# Mutations in a nanobody directed at a MerR-type domain

The binder covers a mostly helical surface of a bacterial HTH merR-type domain-containing protein, where nonpolar side chains lie among charged and polar ones. All structures and binding changes described here come from computation, not from laboratory measurement.

Target sequence: MLIGELAKTTGLSKDTIRFYEKMGLIDADERQAGTRTYKEFSPLMVERLMMITQGKSLGFTLNEIKYLIQAWGNDIMPTDEKIRVIDSKLEEISEKIQQLEQIKIYLTAKRNGIIGKADIVSG

Starting nanobody (VHH): QLQLVESGGGLVQAGGSLRLSCTASGSDLNMGWFRQGPGKEREFVAYIFWDGGTPYYADSVKGRFTISRDNAKNTLYLQMNSLKSEDTAVYYCAAYYLFSFEHRVWGKGTRVTVSS

A model of the two together, with the target as the first chain:
């Protein structure tokens, strides 16, 4: 597949795909067509790009995803280490939830204050 | 061991419709459909995350095919509408667990033949 077709299929920009290749997250073969060279990607790179997208949606960084693909994905990582990786991410998510709940409480109080003033004036 | 069983293939006329199913022996799987036409390499068709999020489609099937899943039944579906002769292929279900795409499992495939 050429990079344009890969971008259309995955919904990723060409620049993102080039960046992932530079990071070593995906692979391409260089091909020759006359005096020009171009990169060709295996159709299996669609799956790899989708896995990277999934890892990001779960809150992992690209560097974390690269490590997890290398260790977890190649069956090198012991089960107890897999559990520790998940527990660490869960703790990180719990901290973010707590922060967002504080923001929600604040904005809810501001909204209710506005409604309360409107009710007094109208009623 | 994770096992996948496809069904729903058959002979259909161009412009027709088919619905493929793939039942998995496990849960919490990322799943997708691939196909292999005569004398061609296996190609991506559609993909959906374990939680049923935004699906992905090959450009050649966008707007004609719809992937979906029923997690209560561990079953993946592919609704294929407006079928063309170039859709003739063996359709394979594929699945893998989080980060383990290098160890994805394939079904045996189900044949779809689109006649003109």

Numbering is sequential along each chain and follows no antibody scheme, and residues belong to the binder unless assigned to the target. Each variant is made from, and compared with, the best design so far, called the working design.

## Y97L and L98T

The binder bearing Y97L and L98T is predicted to fall far short of the starting design. Tyr97 only grazes target Met51, whereas Leu98 rests against target Leu58. A shorter, polar threonine may weaken that hydrophobic pairing, but the variant cannot be placed reliably and is discarded.

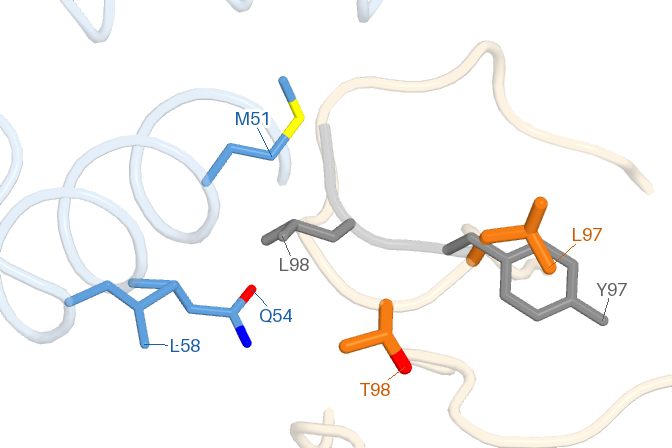
Y97L and L98T, with old side chains in gray, new ones in orange, and target Met51, Gln54 and Leu58 in blue. Throughout, dashed lines are the polar contacts of just the one model drawn; only those that persist from model to model count as bonds in the text.

## Y56I and F101P

Y56I with F101P is expected to raise affinity. Ile56 keeps tyrosine's contact with target Met50 and trades target Thr10 for Thr9. Pro101 keeps phenylalanine's contacts with target Arg48 and Met51 but loses Ile69. Compact side chains may fit better, and proline may stiffen the loop. Both mutations are carried forward.

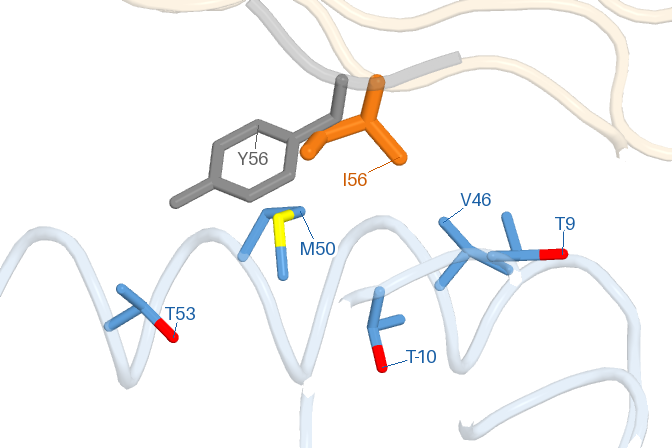
Y56I beside target Thr9, Thr10 and Met50.

## N30S, F99M and S100Y

Against the working design, N30S, F99M and S100Y together give much worse predicted binding. Asn30 hydrogen-bonds to target Gln54, Phe99 nestles among nonpolar target residues including Phe60, Ile65 and Leu68, and Ser100 is peripheral. Disturbing either of the first two could explain why no dependable complex emerges. None is kept.

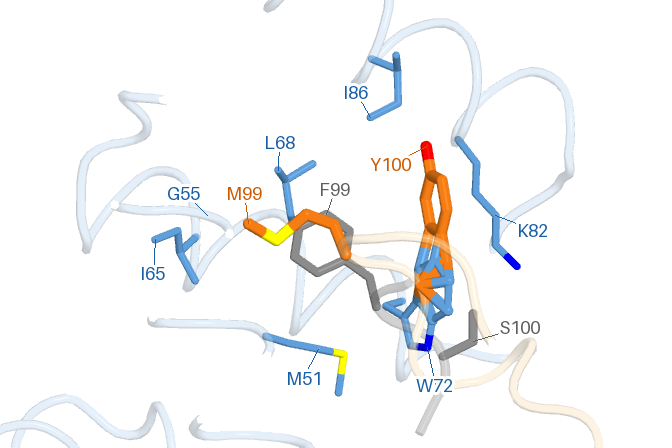
F99M and S100Y near target Ile65, Leu68 and Trp72.

## G32R, I56L and P101R

When G32R, I56L and P101R are modeled, the complex is greatly destabilized and its geometry uncertain. Previously Gly32 skirts target Glu47, Ile56 meets target Thr9 and Met50, and Pro101 lies against target Arg48 and Met51. The arginines may crowd the interface, and Arg101 could repel target Arg48. The working design stands.

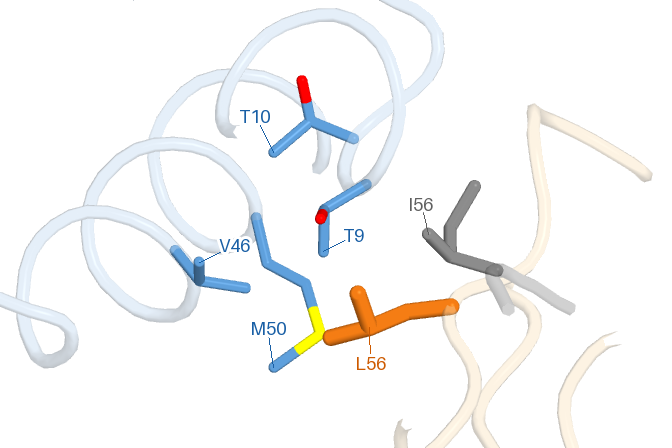
I56L beside target Thr9, Val46 and Met50.

## F99Y, E102L and R104N

The binder bearing F99Y, E102L and R104N greatly underperforms in prediction and is dropped. It gives up the salt bridges from Glu102 to target Arg48 and from Arg104 to target Glu47, and adds a hydroxyl to a ring in nonpolar surroundings. No trustworthy structure results, and these effects cannot be separated.

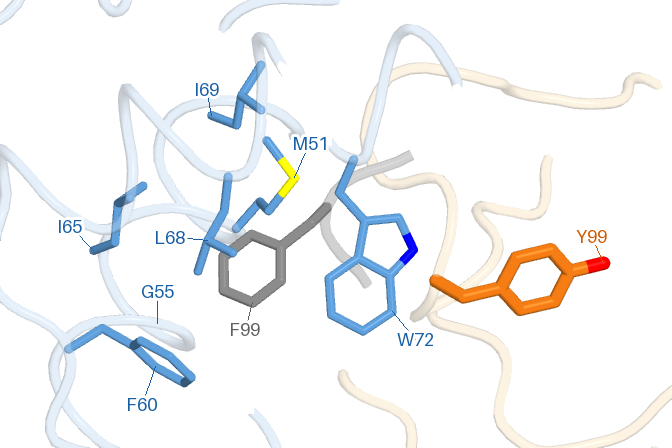
F99Y, overlaid on the earlier pose, among target Phe60, Ile65 and Leu68.

## Y47D, Y96F and E102D

Y47D, Y96F and E102D are expected to lower affinity sharply and are not kept. Tyr47 lies across target Glu47 and Met50, Tyr96 hydrogen-bonds to that glutamate's backbone, and Glu102 pairs with target Arg48. The new contacts are unresolved, but Asp47 plausibly replaces aromatic packing with repulsion from target Glu47.

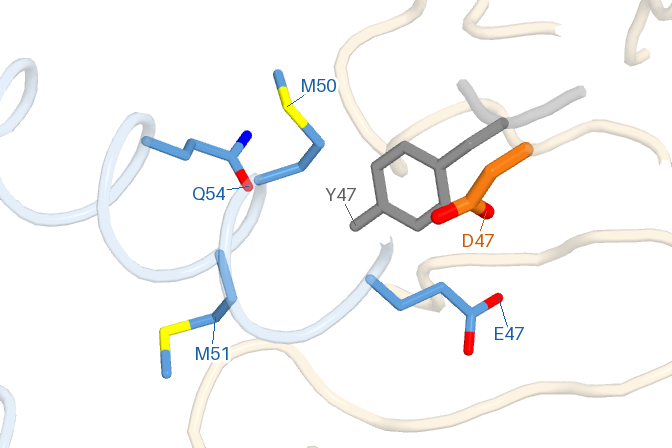
Y47D beside target Glu47 and Met50.

## I56Q, F99N and E102D

Compared with the working design, the I56Q, F99N and E102D variant has far worse computed binding and no settled orientation. Polar amides replace side chains that meet target Met50 and Phe60, probably sacrificing hydrophobic burial, while the acid facing target Arg48 becomes shorter. The variant is set aside.

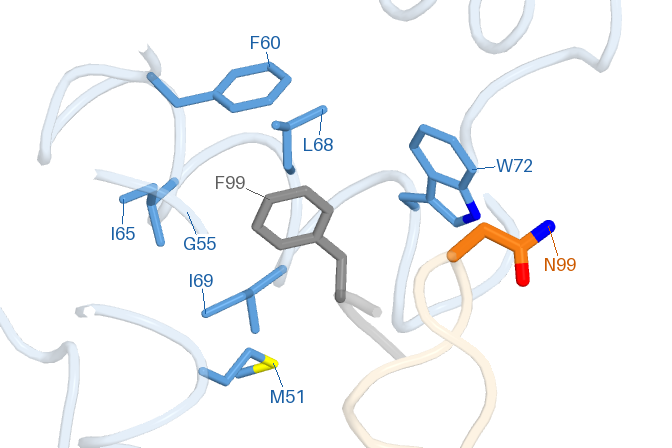
F99N, overlaid on the earlier pose, among target Phe60, Ile65 and Leu68.

## Y96Q

When Y96Q is modeled, the complex is stabilized. Gln96 still lies against target Glu47 and Met51, although it lacks tyrosine's hydrogen bond to the glutamate's backbone. Pro101 now reaches target Ile69, and Ile56 leaves target Thr9. A slimmer, flexible side chain may let the neighboring loop settle better. Y96Q joins the working design.

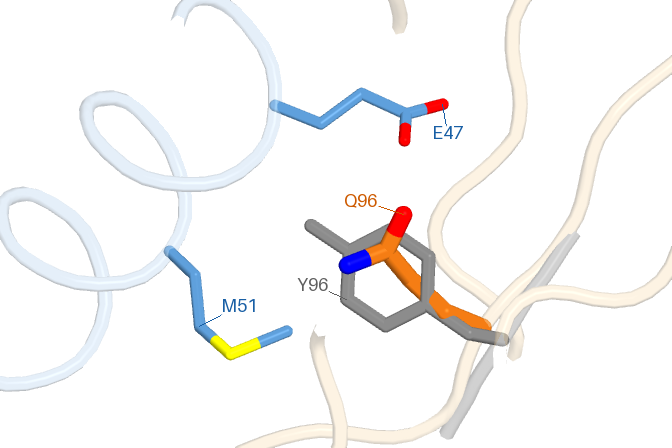
Y96Q beside target Glu47 and Met51.

## N30R, I56S and E102Q

The binder bearing N30R, I56S and E102Q is predicted to trail the working design badly, with no clear placement, and is rejected. Arginine may be too long to reproduce the hydrogen bond to target Gln54, and serine too small to cover target Met50. Gln102 also removes the charge opposite target Arg48.

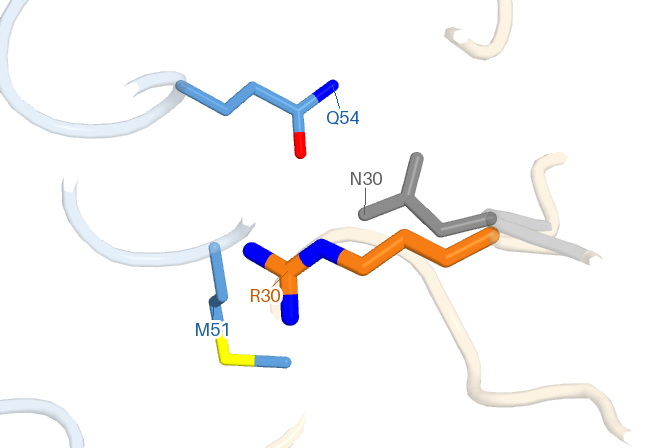
N30R, overlaid on the earlier pose, near target Met51 and Gln54.

## W50K, D51T and R104N

W50K, D51T and R104N are expected to weaken binding greatly and are left behind. Trp50 and Asp51 merely brush target Gln54, while Arg104 lies along target Leu44 and pairs with target Glu47. Short, neutral Asn104 is therefore a likely cause, although no reliable structure is available to check this.

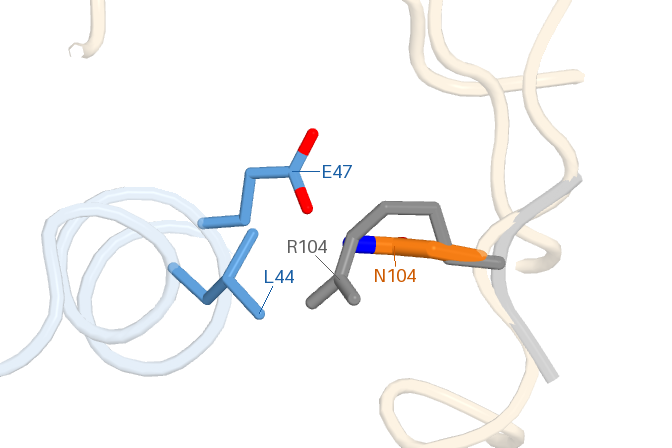
R104N, overlaid on the earlier pose, near target Leu44 and Glu47.

## F49L and Y97R

Relative to the working design, F49L with Y97R gives better predicted binding, and both are adopted. Leu49 meets target Met50 and Gln54 as phenylalanine does, and residue 97 remains at the fringe of target Met51. Phe99 exchanges target Gly55 for Trp72, but the mutated residues' own contacts do not explain the gain.

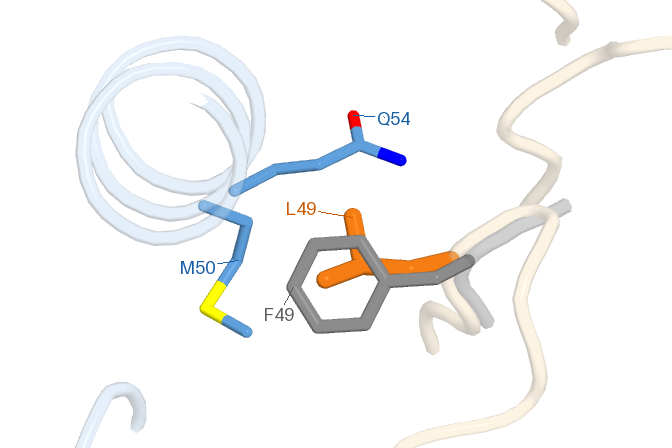
F49L beside target Met50 and Gln54.

## S100G

When S100G is modeled, the stability of the complex is essentially unaffected. Either residue only skims target Trp72 and Gly73. Gains elsewhere, such as Trp50 against target Gln54, may offset losses, such as Pro101 leaving target Arg48 and Met51. The working design keeps Ser100.

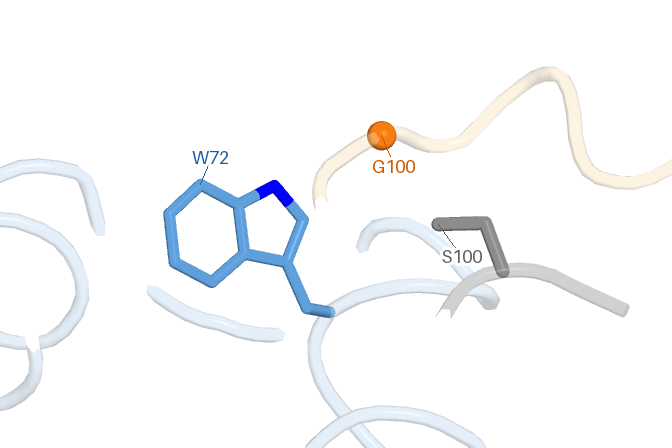
S100G near target Trp72, with the old binder overlaid on the new pose.

## P101F and R104W

The binder bearing P101F and R104W performs far worse in prediction, cannot be positioned with confidence, and is dropped. Pro101 touches target Arg48, Met51 and Ile69, as Phe101 does in the starting design. Suspicion thus falls more on Trp104, which cannot form a salt bridge with target Glu47, though losing proline may contribute.

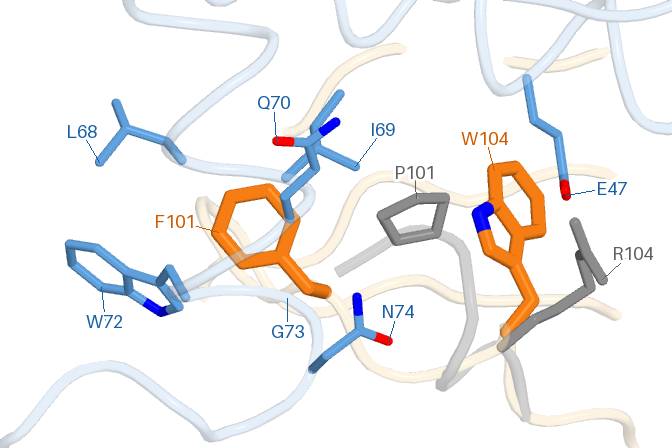
P101F and R104W, overlaid on the earlier pose, near target Glu47, Ile69 and Trp72.

## L49F and F99L

L49F with F99L is expected to lower affinity, and neither is kept. Residue 49 retains target Met50 and Gln54. Whereas Phe99 reaches target Phe60, Ile65, Leu68 and Trp72, Leu99 touches only the first and loses the backbone hydrogen bond to target Gly73. Leucine appears to underfill this patch, although the reversion at 49 may also matter.

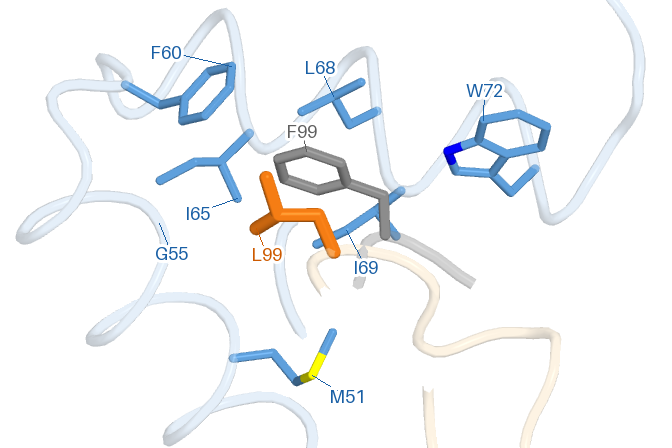
F99L among target Phe60, Ile65, Leu68 and Trp72.

## Y47K and R97D

Against the working design, Y47K with R97D is computed to be much worse and is discarded. Arg97 scarcely reaches target Met51, whereas Tyr47 presents a broad ring to target Glu47 and Met50. The new arrangement is uncertain, but lysine's opposite charge to the glutamate may be no substitute for that ring.

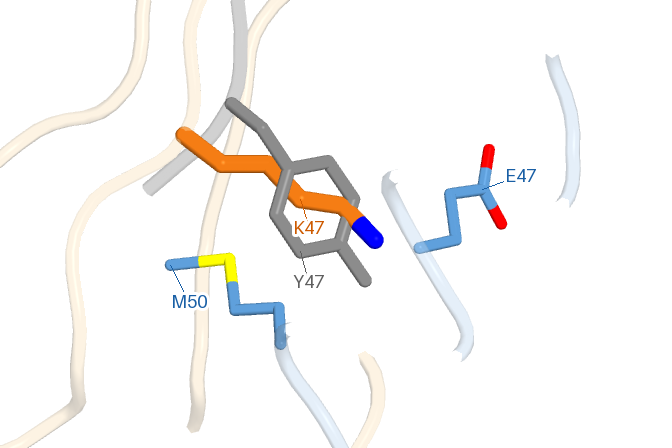
Y47K beside target Glu47 and Met50.

## P55A, S100G and E102N

When P55A, S100G and E102N are modeled, the complex is stabilized, and all three are adopted. Residue 102 surrenders its salt bridge with target Arg48. As asparagine, it lies against target Met51 and Gly73 and hydrogen-bonds to the target backbone at Ile69 and, through its own backbone, at Gly73. Residue 55 makes no lasting contact and S100G alone is about neutral, so E102N is the likeliest contributor, though it is never tested alone.

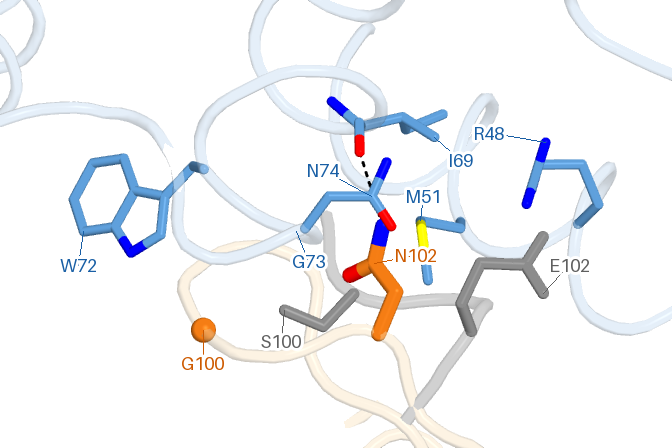
E102N and S100G near target Arg48, Met51, Ile69 and Gly73.

## N30S and Y47H

The binder bearing N30S and Y47H is predicted to underperform by a wide margin and is rejected. Ser30 loses asparagine's hydrogen bond and hardly reaches target Gln54. His47 still meets target Glu47 and Met50, but Thr54 and Gln96 lose packing contacts in that area. Both the missing bond and the smaller ring may contribute.

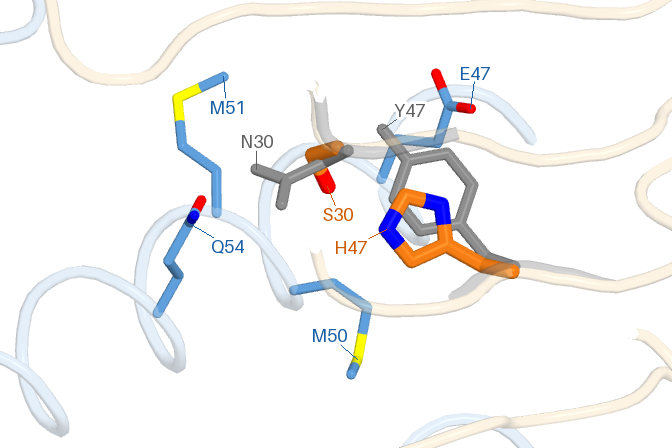
Y47H and N30S beside target Glu47, Met50 and Gln54.

## Y47K and G100M

Y47K with G100M is expected to reduce affinity severely, leaving no well-defined complex. Lysine again removes the ring over target Glu47 and Met50, while methionine may crowd the loop near target Trp72 and Gly73. The working design is unchanged.

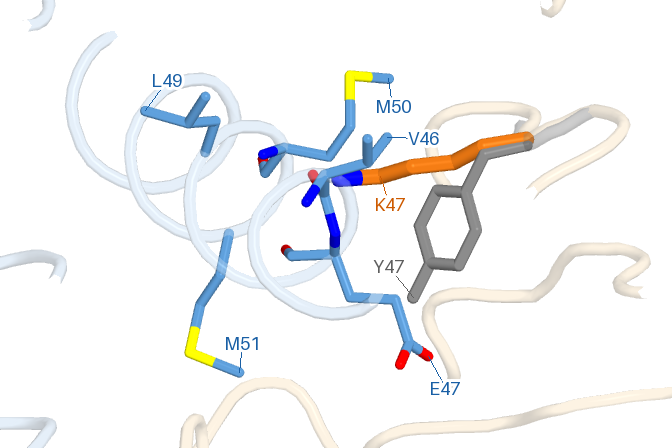
Y47K, overlaid on the earlier pose, near target Glu47 and Met50.

## The resulting design and its interface

The best design carries F49L, P55A, Y56I, Y96Q, Y97R, S100G, F101P and E102N. Its interface is modeled with confidence, and its predicted binding far exceeds that of the start.

Final sequence: QLQLVESGGGLVQAGGSLRLSCTASGSDLNMGWFRQGPGKEREFVAYILWDGGTAIYADSVKGRFTISRDNAKNTLYLQMNSLKSEDTAVYYCAAQRLFGPNHRVWGKGTRVTVSS

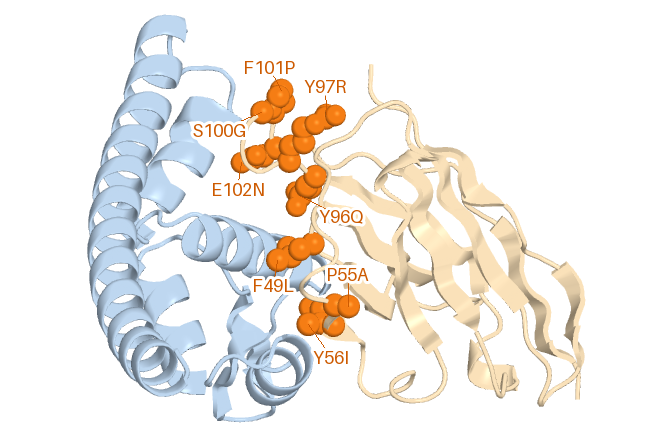
The final complex, with the target in pale blue, the binder in pale orange and the mutated side chains as orange spheres.

The predictions favor a hydrophobic center, with Phe99 against target Leu58, Phe60, Leu68, Trp72 and Ile86, and binder Leu98 alongside. Target Met50 is best covered by the ring of Tyr47 and the aliphatic Leu49 and Ile56. The favored polar partners are Asn30 for target Gln54, Arg104 for target Glu47, and Asn102 for the target backbone. Glutamine is preferred to tyrosine at 96, the only gain isolated by a single mutation.

Variants that replace Asn30, Tyr47, Leu98, Phe99 or Arg104 all fare worse in prediction, though each carries other mutations too. With that caveat, the models argue against shrinking Phe99 or making it polar, placing a charge at binder position 47, or neutralizing Arg104, whereas the salt bridge to target Arg48 appears dispensable.